Minibinder design against a bacterial VapC ribonuclease

The binder covers a mostly helical surface of its target, a bacterial PIN domain ribonuclease of the VapC toxin family. Leucines, phenylalanines and a valine form a hydrophobic patch there, bordered by acidic side chains and a few lysines.

Target sequence: MKKDKVFIDTDVILDLLTEREPHFEAAVELFLQIQDKAILAYTSPVVIANIFYILNRRLDRKKAIQSLIKIKSLVKALNCGDRVIELALSSDFKDFEDSIQYYTALENNINILITRNVKDYKTANITISTPLEYIKSK

Starting binder, 66 residues: SEEEKKKIFKKLQKFLPRQIARVIAEYESSEDAGSEEAEEKLIRKLSLAFRMFLFAVKMLVEDDNQ

Modelled complex:
Amino acid sequence: MKKDKVFIDTDVILDLLTEREPHFEAAVELFLQIQDKAILAYTSPVVIANIFYILNRRLDRKKAIQSLIKIKSLVKALNCGDRVIELALSSDFKDFEDSIQYYTALENNINILITRNVKDYKTANITISTPLEYIKSK
Amino acid sequence: SEEEKKKIFKKLQKFLPRQIARVIAEYESSEDAGSEEAEEKLIRKLSLAFRMFLFAVKMLVEDDNQ
């Protein structure tokens, strides 16, 4: 049986971890499906680093690591290397970090990227969806 | 710390009742309310609301490694 493979960006994970309304509910439902193994979830080392940086500043190092350990039990970090950076630097993305996430997903054959800022990926050639849109499309 | 966990848990305690109310209102406003099919859907959505609450507690409140 074929399960969807999805790339999860920074803001979606933060919506869960920081209880950020109005997006929190959809993030919880999405991650519950990941825990249930209904979908396979991936992210990038850049996303993991960004989350650590943010949580370490808001809370402390121990809680940031504990939160990331829980996330890593559900989500796999993909290889993100020199080719991804080369593609990102040559791209037309307004947000450079978004281009890194997009090309990380593309270069690892992940054809669904879940973000709450779909408009930031207008130049993308893969499916771009919010958590709520993705949940409803099932 | 403990005061941060208490704040998180307090926010989560409001999340579940809100979810339950929404699911019940959806059922009561449906055209087929009272049917066996509508009642089965109601049960599934209530179960989902509880599972979402428990998952959120696990991720945001519970300590790892204990």

Every structure, gain, loss and tie described here is a computed estimate, not a measurement. Each step is made on the baseline, meaning the best design so far, and is compared with it. Target residues are labelled as such, and all others belong to the binder.

Step 1. Predicted affinity after Ser1→Gly stands about level with that of the starting design. Neither serine nor glycine makes a lasting contact with the target from this N-terminal position, so there is little to gain or lose. The swap is not kept.

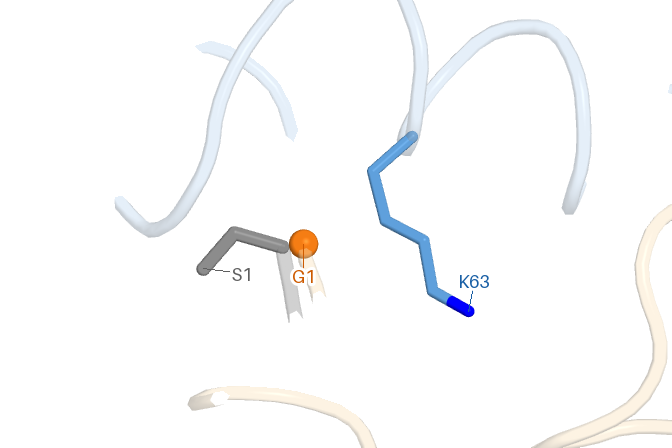
Ser1→Gly near target Lys63, with the old side chain in gray, the new residue in orange and the target in blue. Here and below, any dashes link polar atoms that lie close in one sampled model; the text goes by what most predictions agree on, which may be fewer bonds.

Step 2. After Phe15→Trp + Arg51→Pro + Phe55→Leu, the binder is expected to show a large loss in affinity. It can no longer be placed reliably on the target. In the baseline, Phe15 in helix 1 lies against target Phe24 and Glu25, while Arg51 in helix 2 forms a salt bridge with target Asp36. A turn later, Phe55 nestles among target Leu16, Phe31, Leu32, Gln35 and Leu74. Proline may disrupt the helix and leucine may underfill that pocket, but their effects cannot be separated.

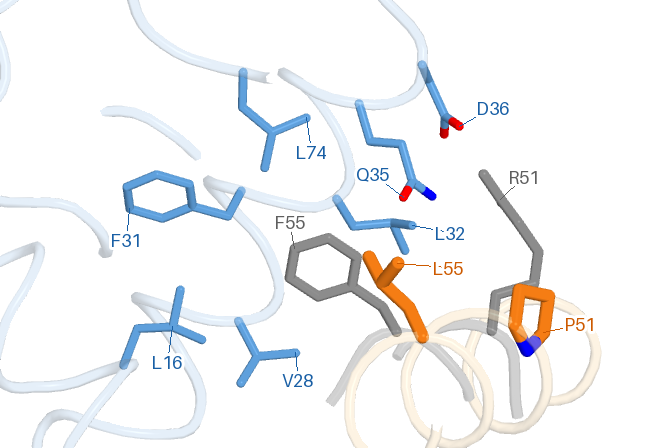
Phe55→Leu and Arg51→Pro, overlaid on the baseline pose, with target Phe31, Leu32 and Asp36.

Step 3. Modelled binding with Ile8→Thr + Glu31→Pro + Asp64→Pro holds. In the C-terminal loop, Pro64 touches target Gln66, Ile69 and Lys70, where aspartate reaches only the lysine. Position 8 still just grazes target Glu19, and position 31 has no stable partner. Lys11 loses its salt bridge to target Glu19, which may offset the added packing. The baseline stays.

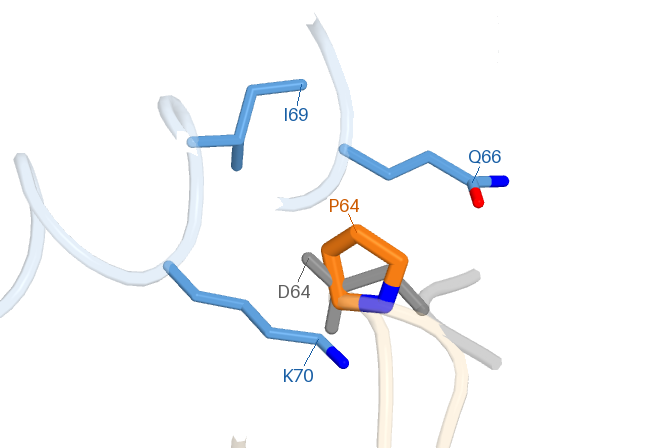
Asp64→Pro with target Gln66, Ile69 and Lys70.

Step 4. In the presence of Glu4→Phe + Phe55→Asp, computed binding appears greatly diminished. No dependable bound structure emerges. Glu4 only brushes target Leu59 in the baseline, so the likelier cause is at position 55, where a short, charged side chain replaces a ring in largely hydrophobic surroundings.

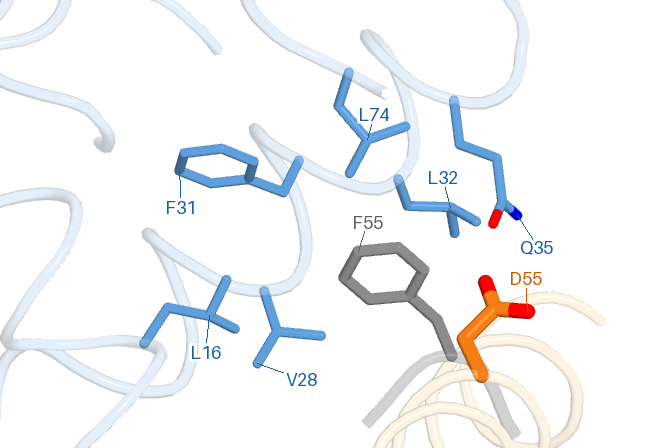
Phe55→Asp, overlaid on the baseline pose, with target Leu16, Phe31, Leu32 and Leu74.

Step 5. Predicted affinity after Ile8→Lys + Phe55→Gln + Leu60→Pro stands far below that of the baseline. The binder's placement is again uncertain. Glutamine puts a polar amide where the ring sits, and proline removes the leucine that rests on target Leu17, Glu19 and Phe24 while possibly distorting the end of helix 2. Either could be costly, and a contribution from Lys8 cannot be excluded.

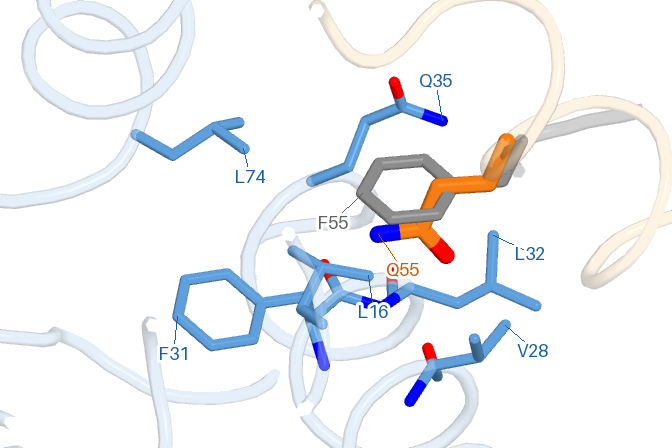
Phe55→Gln, overlaid on the baseline pose, with target Leu16, Phe31, Gln35 and Leu74.

Step 6. After Phe55→Tyr, the binder is predicted to show a large loss in affinity. Tyrosine still meets target Phe31, Leu32 and Gln35 but gives up target Leu16 and Leu74. Lys58 also loses its hydrogen bond to target Gln35, and Lys11 its packing against target Glu19. The only chemical difference is a hydroxyl, which suggests a close-fitting pocket with little tolerance for extra length or polarity.

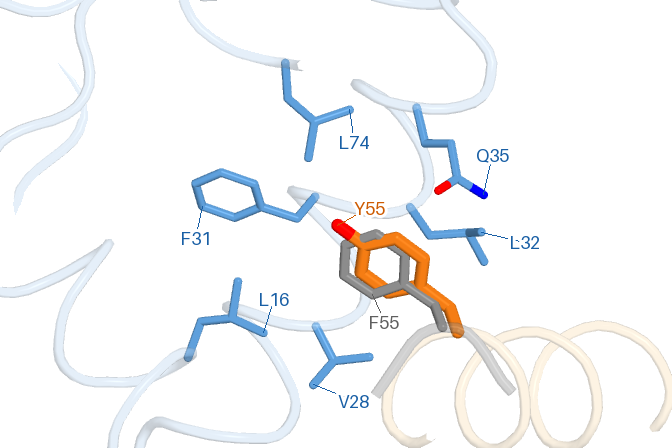
Phe55→Tyr with target Leu16, Phe31, Leu32, Gln35 and Leu74.

Step 7. Modelled binding with Glu4→Ala + Ala56→Leu worsens. Position 4 remains marginal. Ala56 in helix 2 scarcely reaches target Phe24, whereas leucine presses on target Phe24 and Val28. Helix 1, however, loses contacts: Leu12 with target Phe24, and both Phe15 and Gln19 their packing against target Glu25. The larger side chain may be crowding that helix aside.

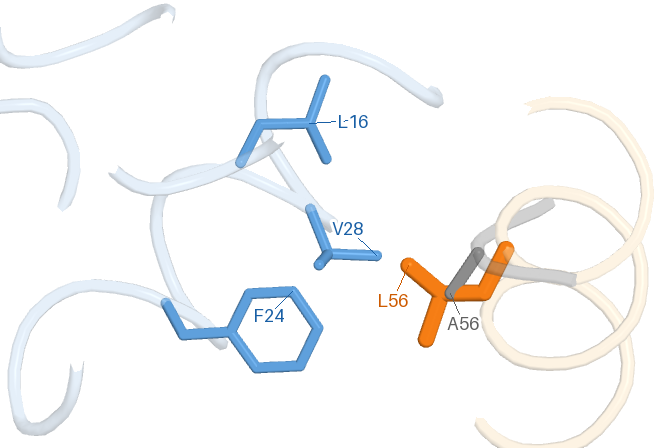
Ala56→Leu with target Leu16, Phe24 and Val28.

Step 8. In the presence of Arg18→Leu + Glu62→Val + Asp64→Ala, predicted binding appears essentially unaffected. The salt bridge from Arg18 to target Glu21 disappears, while Ala64 adds contact with target Gln66 and Ile69, and Ile8 settles against target Glu19. Val62 retains the hydrogen bond to target Lys70, as a backbone interaction can. Losses and gains may cancel, and the starting design remains the baseline.

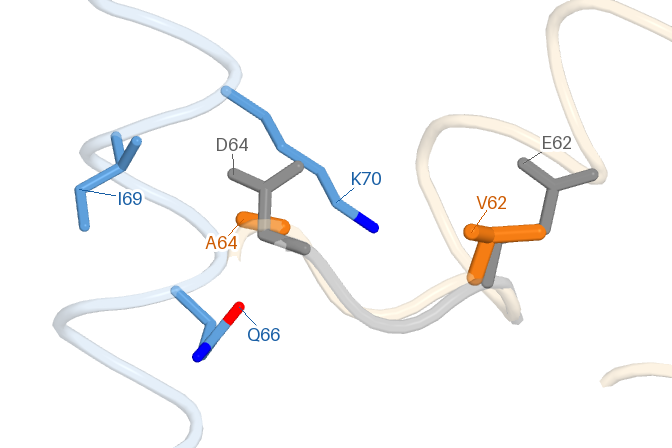
Asp64→Ala and Glu62→Val with target Gln66, Ile69 and Lys70.

Step 9. Computed affinity after Ala56→Tyr stands below that of the baseline. Tyrosine lies against target Glu19 and Phe24 and hydrogen-bonds to the glutamate, and new contacts form elsewhere, including a salt bridge from Arg18 to target Glu25. Yet Leu12 again leaves target Phe24, and Phe15 and Met52 leave target Glu25. With two bulky residues displacing similar contacts, position 56 probably needs to stay small to leave room for its neighbours.

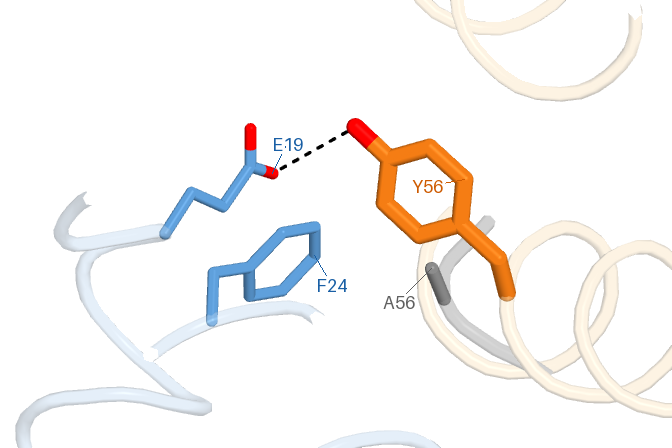
Ala56→Tyr with target Glu19 and Phe24.

Step 10. After Gln19→Val, the binder is expected to show a gain in affinity. This helix 1 position gives up a hydrogen bond to target Glu25 while still resting against it, so the contacts alone do not explain the gain. Perhaps the bond is worth little in competition with water, and a less flexible side chain costs less to hold in place. The Val19 design becomes the baseline.

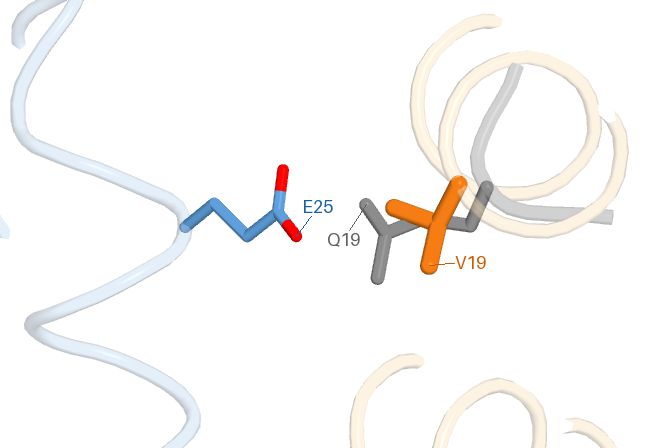
Gln19→Val with target Glu25.

Step 11. Predicted binding with Lys11→His holds. Lysine offers target Glu19 both a salt bridge and a hydrogen bond to its backbone. Histidine keeps only the packing there, but adds contact with target Phe24 and a hydrogen bond to target Glu21. Elsewhere, Ile8 gains target Glu19 and Asp64 loses target Lys70. The exchange seems roughly even, and the swap is not carried forward.

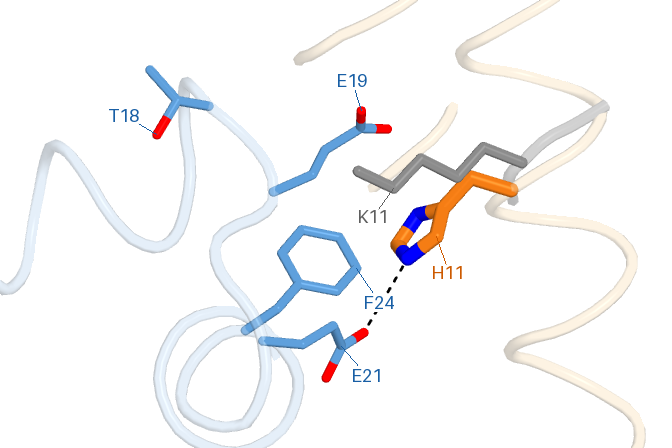
Lys11→His with target Glu19, Glu21 and Phe24.

Step 12. In the presence of Lys11→Arg + Phe15→Trp + Asp64→Pro, modelled binding appears enhanced. Arg11 preserves the salt bridge to target Glu19, though not lysine's other contacts. The broader ring of Trp15 keeps target Phe24 and Glu25 and extends to target Val28. Pro64 adds target Gln66 to the target Ile69 and Lys70 contacts that aspartate makes in this baseline. Wider nonpolar coverage is a plausible reason, but no single swap can take the credit. All three enter the baseline.

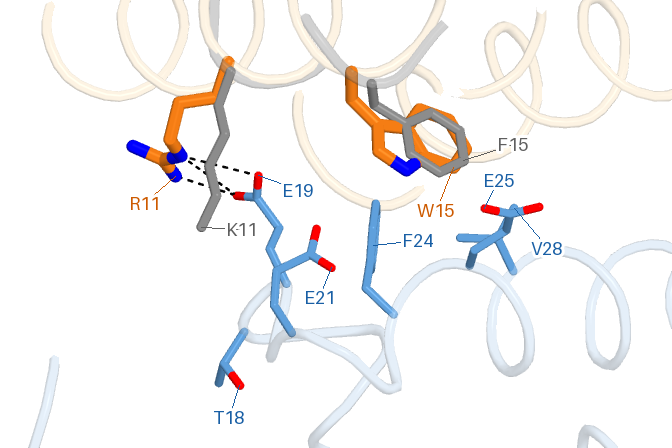
Phe15→Trp and Lys11→Arg with target Glu19, Phe24, Glu25 and Val28.

Step 13. Predicted affinity after Val19→Ile + Arg51→Glu stands far below that of the baseline. There is no trustworthy complex to inspect. Isoleucine adds just one carbon beside target Glu25, whereas glutamate replaces the salt-bridge partner of target Asp36 with a like charge. Repulsion is the more obvious suspect, although neither swap is tested alone.

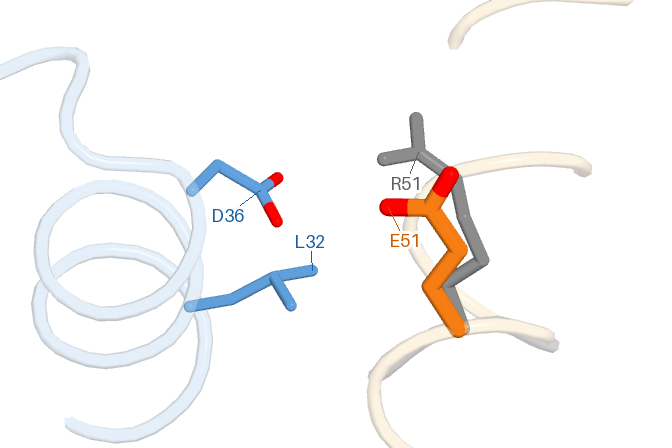
Arg51→Glu, overlaid on the baseline pose, with target Leu32 and Asp36.

Step 14. After Arg22→Ala + Met52→Leu + Met59→Gln, the binder is expected to show a large loss in affinity. Its bound position is unresolved, so only the old contacts offer clues. Arg22 pairs with target Glu25, Met52 stretches across target Glu25, Val28 and Glu29, and Met59 leans on target Lys70 and Leu74. The lost charge, the branching at 52 and the polarity at 59 could each contribute.

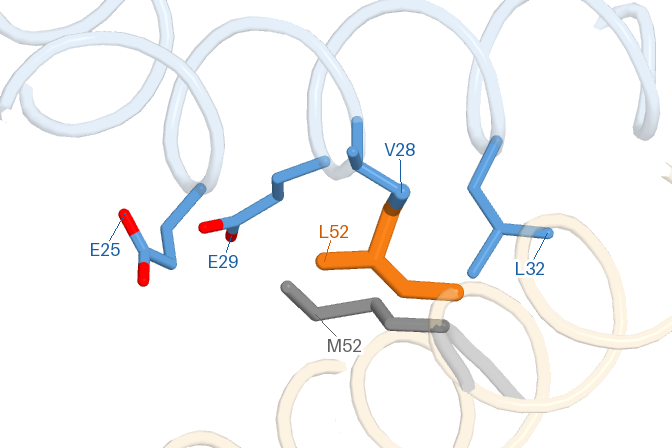
Met52→Leu with target Glu25, Val28, Glu29 and Leu32.

Step 15. Computed binding with Ile8→Tyr + Arg11→His + Met59→Thr worsens sharply. Once more the binder finds no convincing placement. Tyrosine adds bulk at the rim near target Glu19 and Lys63, histidine probably forfeits the salt bridge to target Glu19, and threonine is short, polar and a poor helix former. Since an earlier baseline tolerates His11 in step 11, suspicion falls more on positions 8 and 59.

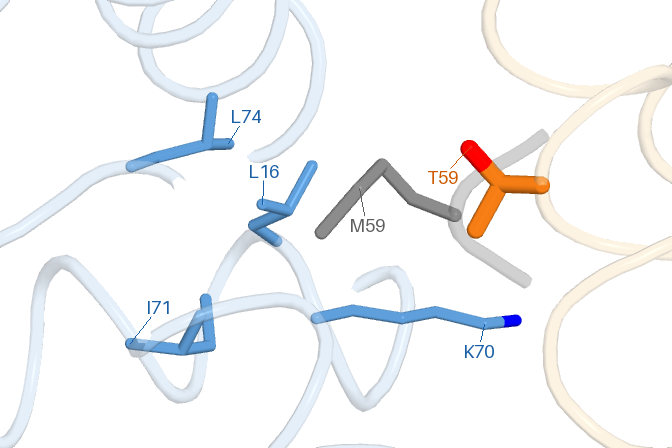
Met59→Thr, overlaid on the baseline pose, with target Leu16, Lys70, Ile71 and Leu74.

Step 16. In the presence of Lys7→Glu + Met59→Ile, predicted binding appears little changed. Position 7 has no regular partner either way. Ile59 keeps the backbone hydrogen bond to target Lys70 and trades packing against target Lys70 and Leu74 for target Leu16. Glu4 gains a salt bridge to target Lys63, while Lys58 loses its backbone bond to target Lys70. Set beside glutamine and threonine, this suggests that hydrophobicity matters more than exact shape at 59. Neither swap is kept.

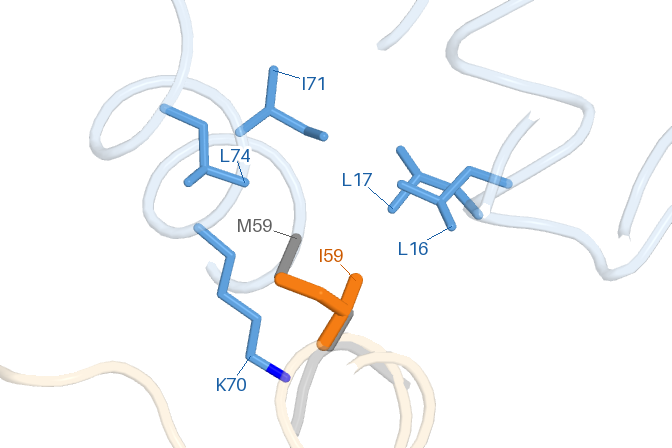
Met59→Ile with target Leu16, Lys70 and Leu74.

Step 17. Modelled affinity after Pro17→Ala + Asp63→Pro stands above that of the baseline. Position 17 makes no persistent contact, and Pro63 only skims target Lys70. The one new interaction is a salt bridge from Glu4 to target Lys63, so the benefit is probably indirect: alanine may regularize helix 1, and proline may stiffen the C-terminal loop. Both swaps are kept.

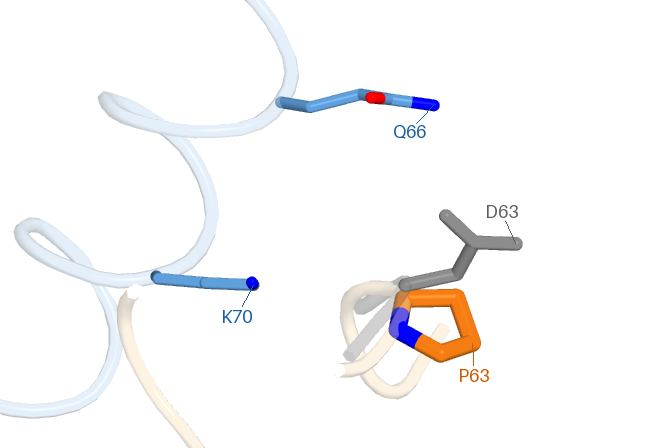
Asp63→Pro with target Gln66 and Lys70.

The best design overall comes from step 17 and carries Lys11→Arg + Phe15→Trp + Pro17→Ala + Gln19→Val + Asp63→Pro + Asp64→Pro. It is predicted to bind far better than the starting design, and its interface is modelled with confidence.

Final sequence: SEEEKKKIFKRLQKWLARVIARVIAEYESSEDAGSEEAEEKLIRKLSLAFRMFLFAVKMLVEPPNQ

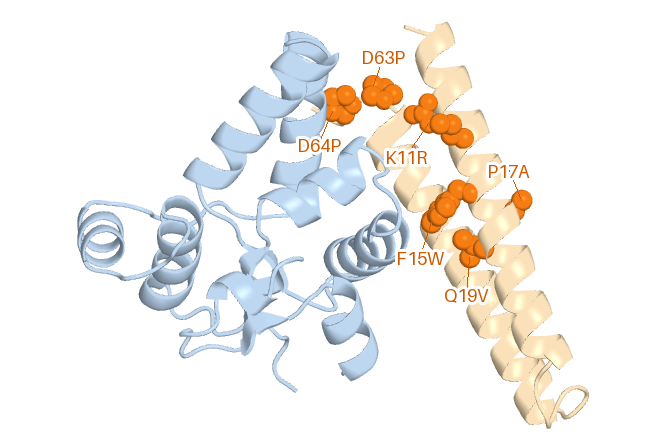
The whole final complex, with the target in pale blue, the binder in pale orange and the side chains that differ from the start as orange spheres.

Against this target, the predictions favor a hydrophobic core built around Phe55, seated among target Leu16, Phe31, Leu32 and Leu74. Met52, Leu60 and a nonpolar residue at 59, either methionine or isoleucine, extend that core along helix 2. From helix 1, Leu12 and a large aromatic at 15 cover target Phe24, and valine is preferred to glutamine at 19.

Around the core, they favor positive side chains facing the acidic border, with Arg11, Arg22 and Arg51 paired to target Glu19, Glu25 and Asp36 respectively. Lys58 hydrogen-bonds to target Gln35, Glu4 meets target Lys63, and the backbone at 58, 59 and 62 holds target Lys70. Alanine at 17 and loop prolines at 63 and 64 are favored too, though only as parts of combined swaps.

The clearest things to avoid are replacing Phe55, even with tyrosine, and adding bulk at 56, where new contacts come at the expense of existing ones. On the less direct evidence of combined swaps, the predictions also disfavor proline at 51 or 60 in helix 2, an acid opposite target Asp36, and a polar side chain at 59.